The target is the cyclic diguanosine monophosphate-binding protein PA4608 from Pseudomonas aeruginosa.

Target sequence: MSDQHDERRRFHRIAFDADSEILQGERRWEVLLHDVSLHGILVGQPQDWNGDPQRPFEARLYLGLDVLIRMEISLAWARDGLLGFECQHIDLDSISHLRRLVELNLGDEELLERELALLVSAHDD

Starting minibinder: MSSEEILYEIKILSRILGSLLVGMVKQIESGKPDPERFRRAERMFERTFREFLRLIREYERRQ

This is the structural model for those sequences.
Amino acid sequence: MSDQHDERRRFHRIAFDADSEILQGERRWEVLLHDVSLHGILVGQPQDWNGDPQRPFEARLYLGLDVLIRMEISLAWARDGLLGFECQHIDLDSISHLRRLVELNLGDEELLERELALLVSAHDD
Amino acid sequence: MSSEEILYEIKILSRILGSLLVGMVKQIESGKPDPERFRRAERMFERTFREFLRLIREYERRQ
């Protein structure tokens, strides 16, 4: 099932509208989730961001009051008001939710990639 | 797939459906929904719901 487009799927991200937090110790920040994948997340940098990049963080993506996806993450880069995190650990339930979201929305992923490519090339769409 | 595996997948999909519904309602309540994010959530819901129903029928068939 996953062998036809593995290289392309490894970089596919989904936009999922979920309330999101980044935690480190007793600190936590509500963040704008831009996308999520099995390899990490991209979020908007919160106004009061002061996370320690040398220590791990936890991401929590919520379904109402319940956490749908929980990841242990590390900061990979910070640029242009964005924070890119790499996934260090993700539990089985969170993996199951994320994989099914990706699998069921591959068509939307391809459409999103096409739209982004058109914007970069300055084509009207 | 075993009946237990089908039931597990049904439970996974039900949580995803709930998340999508809550998210869409929150966008409507905001008064400023992003049309592309809303349309994406709507399509994700439709695909997830279709698969959920398929698995429900498969589970019932094996009983």

All structures and effects on binding here are computed, reflecting how a structure prediction model judges the interface, and none is measured.

The first mutant is E9S/L13D/R37N, with two replacements in the binder's first helix and one in its second. The starting design cannot be placed reliably on the target, so the old residues have no assignable partners. Predicted affinity falls. The mutant's placement is also uncertain, leaving no contacts to explain why.

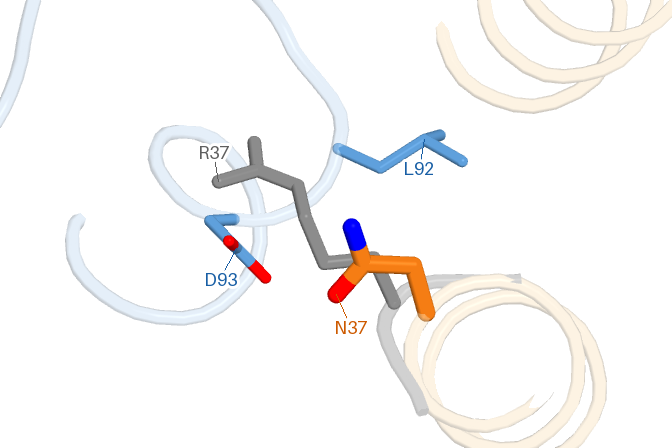
R37N near target L92 and D93, with the old binder overlaid on the new pose, the old side chain gray, the new one orange and target residues blue. These views use one predicted model apiece and draw its polar contacts as dashes; the discussion ignores those that don't recur across predictions.

Again from the start, V22K/E36Q/M44R puts positive charges at two hydrophobic positions, one on each helix, and neutralizes a glutamate. It is predicted to bind more weakly, and no dependable pose emerges.

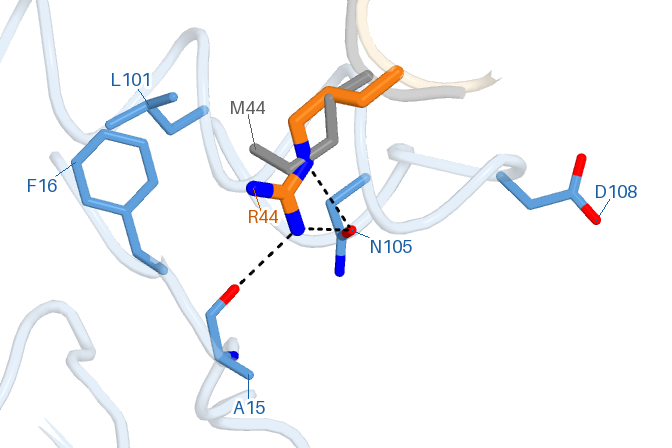
M44R with target A15, F16, L101, N105 and D108.

S19Y/K26M/R37V adds an aromatic ring to the first helix and trades two basic residues for hydrophobic ones. This is predicted to diminish binding, with the binder's position still unresolved.

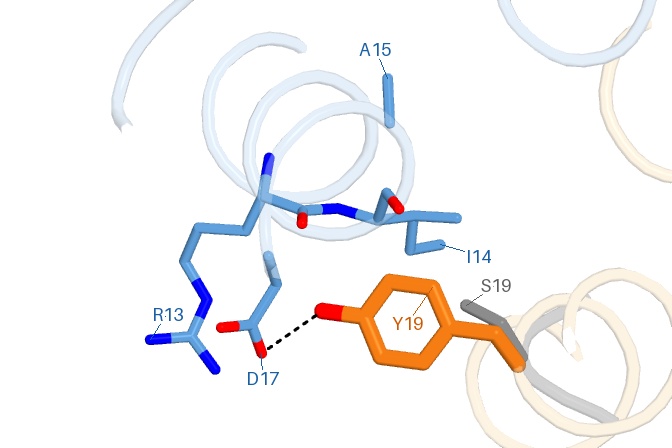
S19Y beside target R13, I14, A15 and D17, with the old binder overlaid on the new pose.

E9Y/I16Y/S19L enlarges three side chains along the first helix. Predicted affinity falls, and there is no trustworthy interface to interpret.

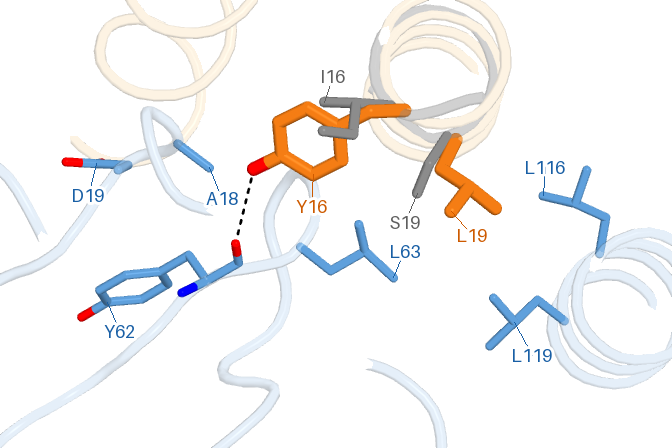
I16Y/S19L near target A18, D19, Y62 and L63, with the old binder overlaid on the new pose.

E9Y/R15W/V22W spreads three large aromatics along the same helix. The mutant is predicted to bind more weakly than the start and finds no definite site.

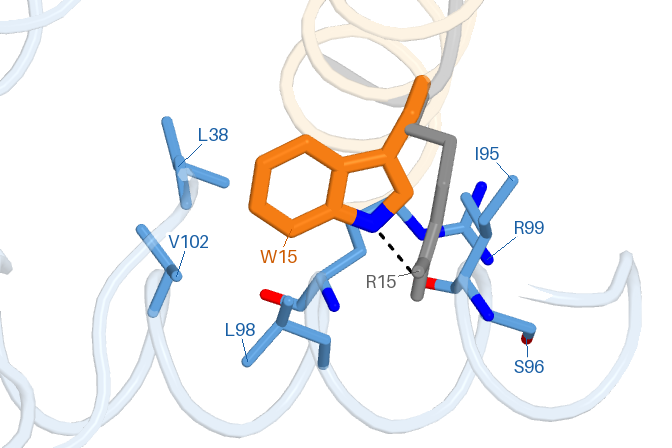
R15W near target L38, I95, S96 and R99, with the old binder overlaid on the new pose.

Y8F/S19V/R43I removes two hydroxyls from the first helix and a charge from the second. The combination is predicted to diminish binding, again without a reliable pose.

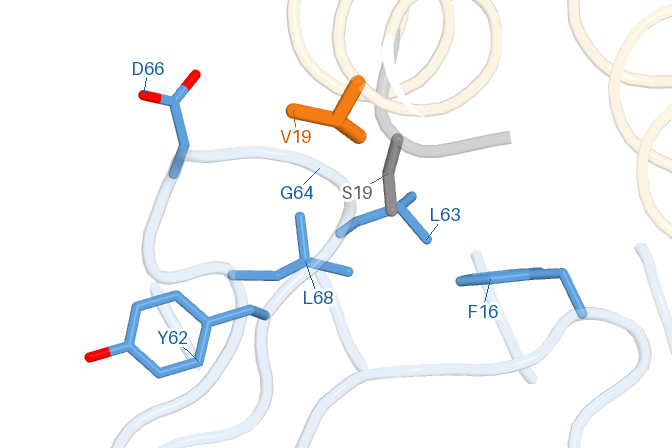
S19V with target F16, Y62, L63 and G64.

Y8N/I16H/L55Y makes two first-helix positions more polar and puts a tyrosine late in the second helix. Predicted affinity falls, with the placement too doubtful to offer a reason. The start remains the best design so far.

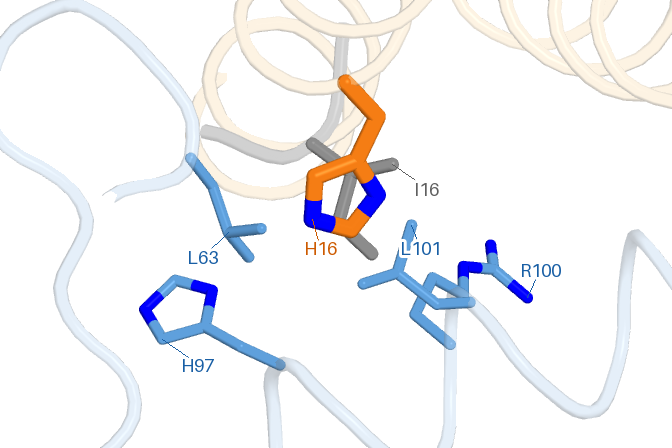
I16H with target L63, H97, R100 and L101.

R15D/S19A/L20A reverses a charge and shortens two side chains in the middle of the first helix, where the old residues have no established contacts. Predicted affinity rises, and the binder now takes a defined position. Its D15 lies against target V67 and H97, hydrogen bonding to the histidine, while its A19 meets target L63. Binder A20 has no lasting partner. A short carboxylate plausibly suits H97 better than a long arginine, especially with target R100 nearby, though the three effects cannot be separated. All three replacements are carried forward.

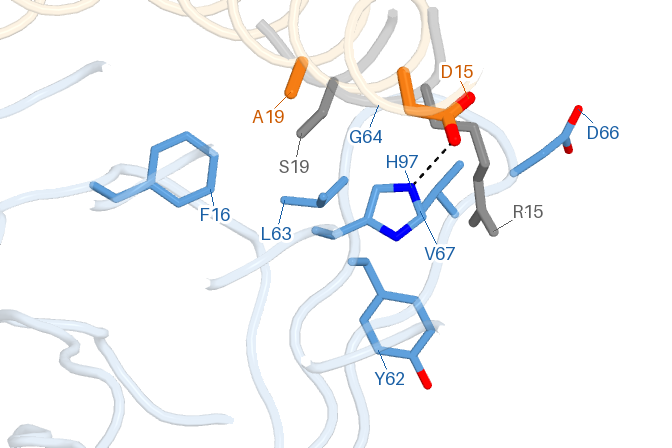
R15D/S19A with target F16, L63, V67 and H97.

On that background comes Y8H/R43Q/T48S. Binder Y8 rests against target S96 and hydrogen bonds to both it and D93. In the binder's second helix, T48 touches target L104, while R43 has no consistent contact. The mutant is predicted to bind more weakly and is dropped. Its pose becomes uncertain, perhaps because histidine lacks tyrosine's reach and serine lacks threonine's methyl group.

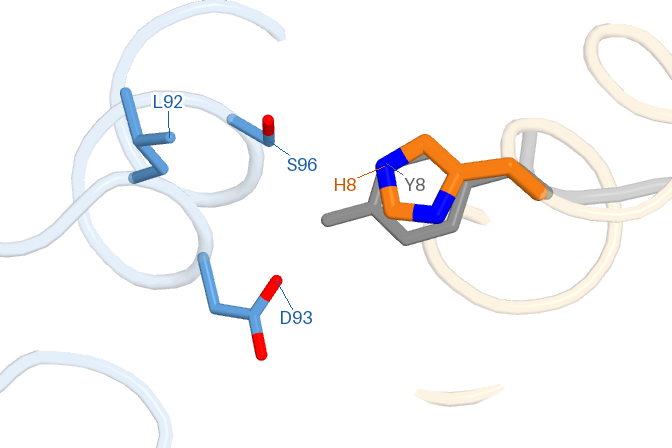
Y8H with target L92, D93 and S96.

I12V/A19V/M44F resizes three hydrophobic residues at the interface. Binder I12 sits against target S96, H97 and R100, A19 against target L63, and M44 against target L101. Together the replacements are predicted to boost binding, giving a new best design so far. The binder shifts, with V12 keeping the same partners, V19 reaching target F16 as well as L63, and F44 settling among target A15, F16, L104 and N105. Binder D15 also picks up target L68, while binder R37 stops leaning on target D17. The larger side chains at 19 and 44 probably fill the hydrophobic space around F16 better. Valine at 19 also appears in the unsuccessful Y8F/S19V/R43I, so any benefit seems to depend on its company.

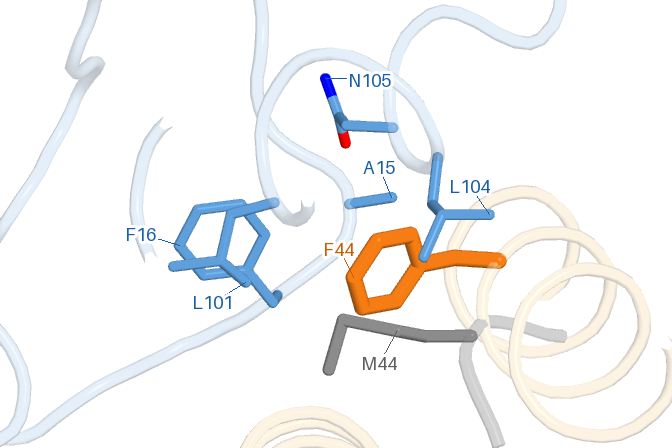
M44F with target A15, F16, L101, L104 and N105.

Next is G23H/R43I/L55Y. Binder G23, in the first helix, only grazes target D17, and neither R43 nor L55 engages the target steadily. Predicted affinity falls sharply, and the mutant is set aside. It loses the defined pose, which the sparse contacts of the old residues do not explain.

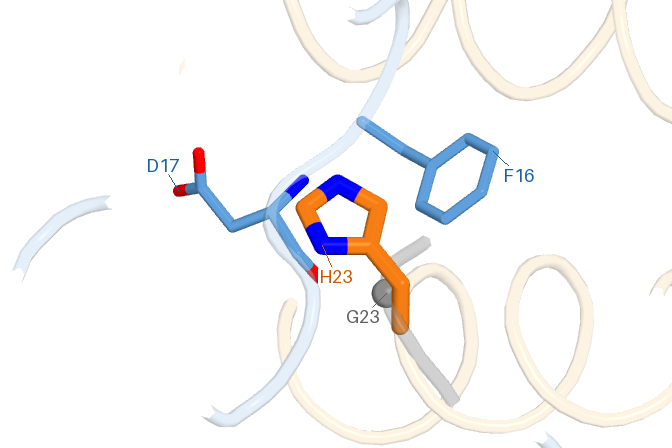
G23H with target F16 and D17.

I16L/G23H/E46I pairs the same histidine with different replacements. Binder I16 lies against target R100 and L101, G23 brushes target D17, and E46 has no regular partner. This mutant is predicted to bind more tightly and becomes the best design so far. Its L16 contacts target H97 and R100, and its H23 covers target F16 and D17, hydrogen bonding to the D17 backbone. Binder I46 makes no stable contact. Nearby, binder D15 moves from target L68 to V67, and V19 adds target G64 and V67, although binder K26 loses a salt bridge to target D19. A closer fit against these target loops and strands may outweigh that loss. Histidine at 23 is evidently tolerated here, which suggests that the previous drop involves its companions.

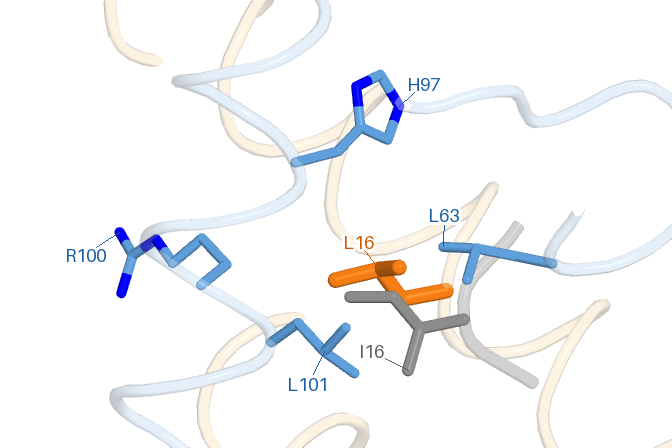
I16L with target L63, H97, R100 and L101.

L21I/L55Y/I56V alters more peripheral positions: binder L55 just reaches target R100, and L21 and I56 have no persistent contacts. Predicted affinity is essentially unchanged, so the replacements are not kept. The new Y55 hydrogen bonds to R100, but binder E9 loses its salt bridge to target R99, and binder H23 and R47 lose hydrogen bonds to the target backbone at D17 and N105, respectively. Like charges also approach, binder E36 nearing target E109 and binder E51 nearing target D124. These costs may cancel the added bond.

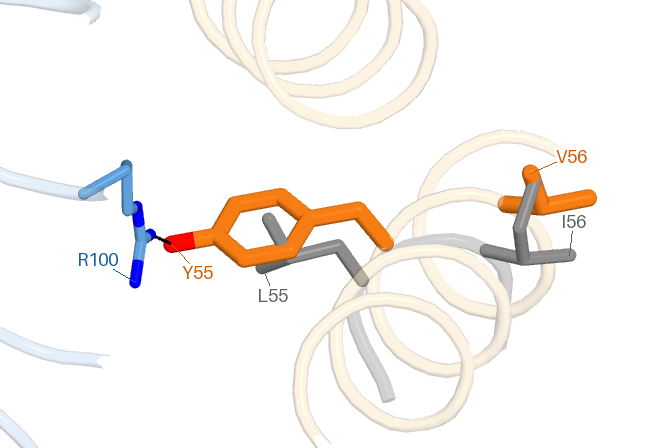
L55Y/I56V with target R100.

Y8K/L16G/E51D changes three residues facing one target helix. Binder Y8 hydrogen bonds to target D93 and touches S96, L16 contacts target H97 and R100, and E51 lies along R100 in a salt bridge. The mutant is predicted to bind far more weakly and can no longer be placed with confidence. Glycine removes a hydrophobic side chain and tends to destabilize helices, aspartate may be too short for the salt bridge, and lysine has no ring to lay against S96. Any of these could contribute.

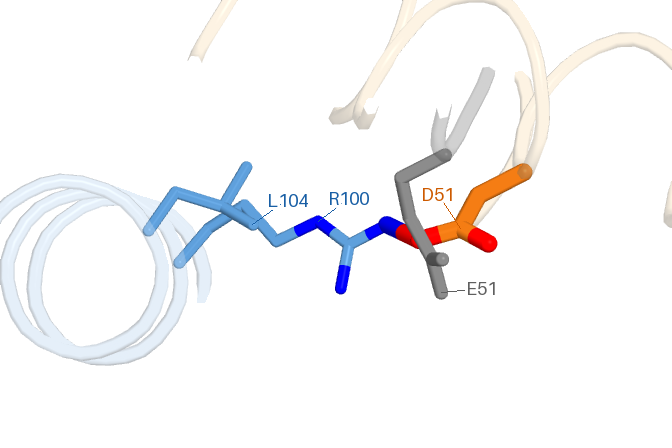
E51D with target R100 and L104.

The best design overall is therefore I12V/R15D/I16L/S19V/L20A/G23H/M44F/E46I. It is predicted to bind far more tightly than the start, though confidence in its modelled interface is only moderate.

Final sequence: MSSEEILYEIKVLSDLLGVALVHMVKQIESGKPDPERFRRAERFFIRTFREFLRLIREYERRQ

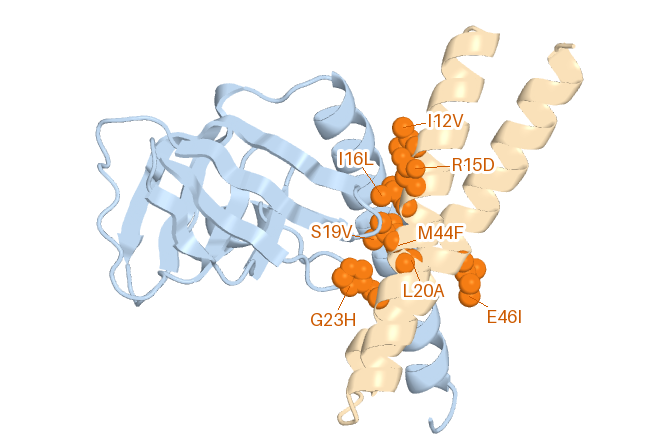
The final complex, with the target pale blue, the binder pale orange and side chains that differ from the start as orange spheres.

For this target, the predictions favor a binder whose two helices cover the hydrophobic surface around target F16, L63, V67, L101 and L104. On the binder, that means a compact valine at 19, a phenylalanine at 44 and a histidine at 23 that can also bond to the target backbone, with V22 touching target L65 and T48 touching target L104. Medium aliphatic side chains at binder positions 12, 13 and 16 lie along the target helix around R100, while D15 and Y8 supply hydrogen bonds to target H97 and D93, respectively.

Complementary charges surround this core. Binder E9 pairs with target R99 and R100, and binder E51 with R100. Among the binder's arginines, R37 meets target D17, R40 and R43 meet target E109, and R47 meets target D108.

Because the replacements always come in groups, what to avoid is an inference. The predictions disfavor mutants that put bulky aromatics at binder positions 15, 16 or 19, replace Y8 or R43, or shorten L16, T48 or E51. They also show no gain from a peripheral hydrogen bond that comes with lost polar contacts and like charges drawn together.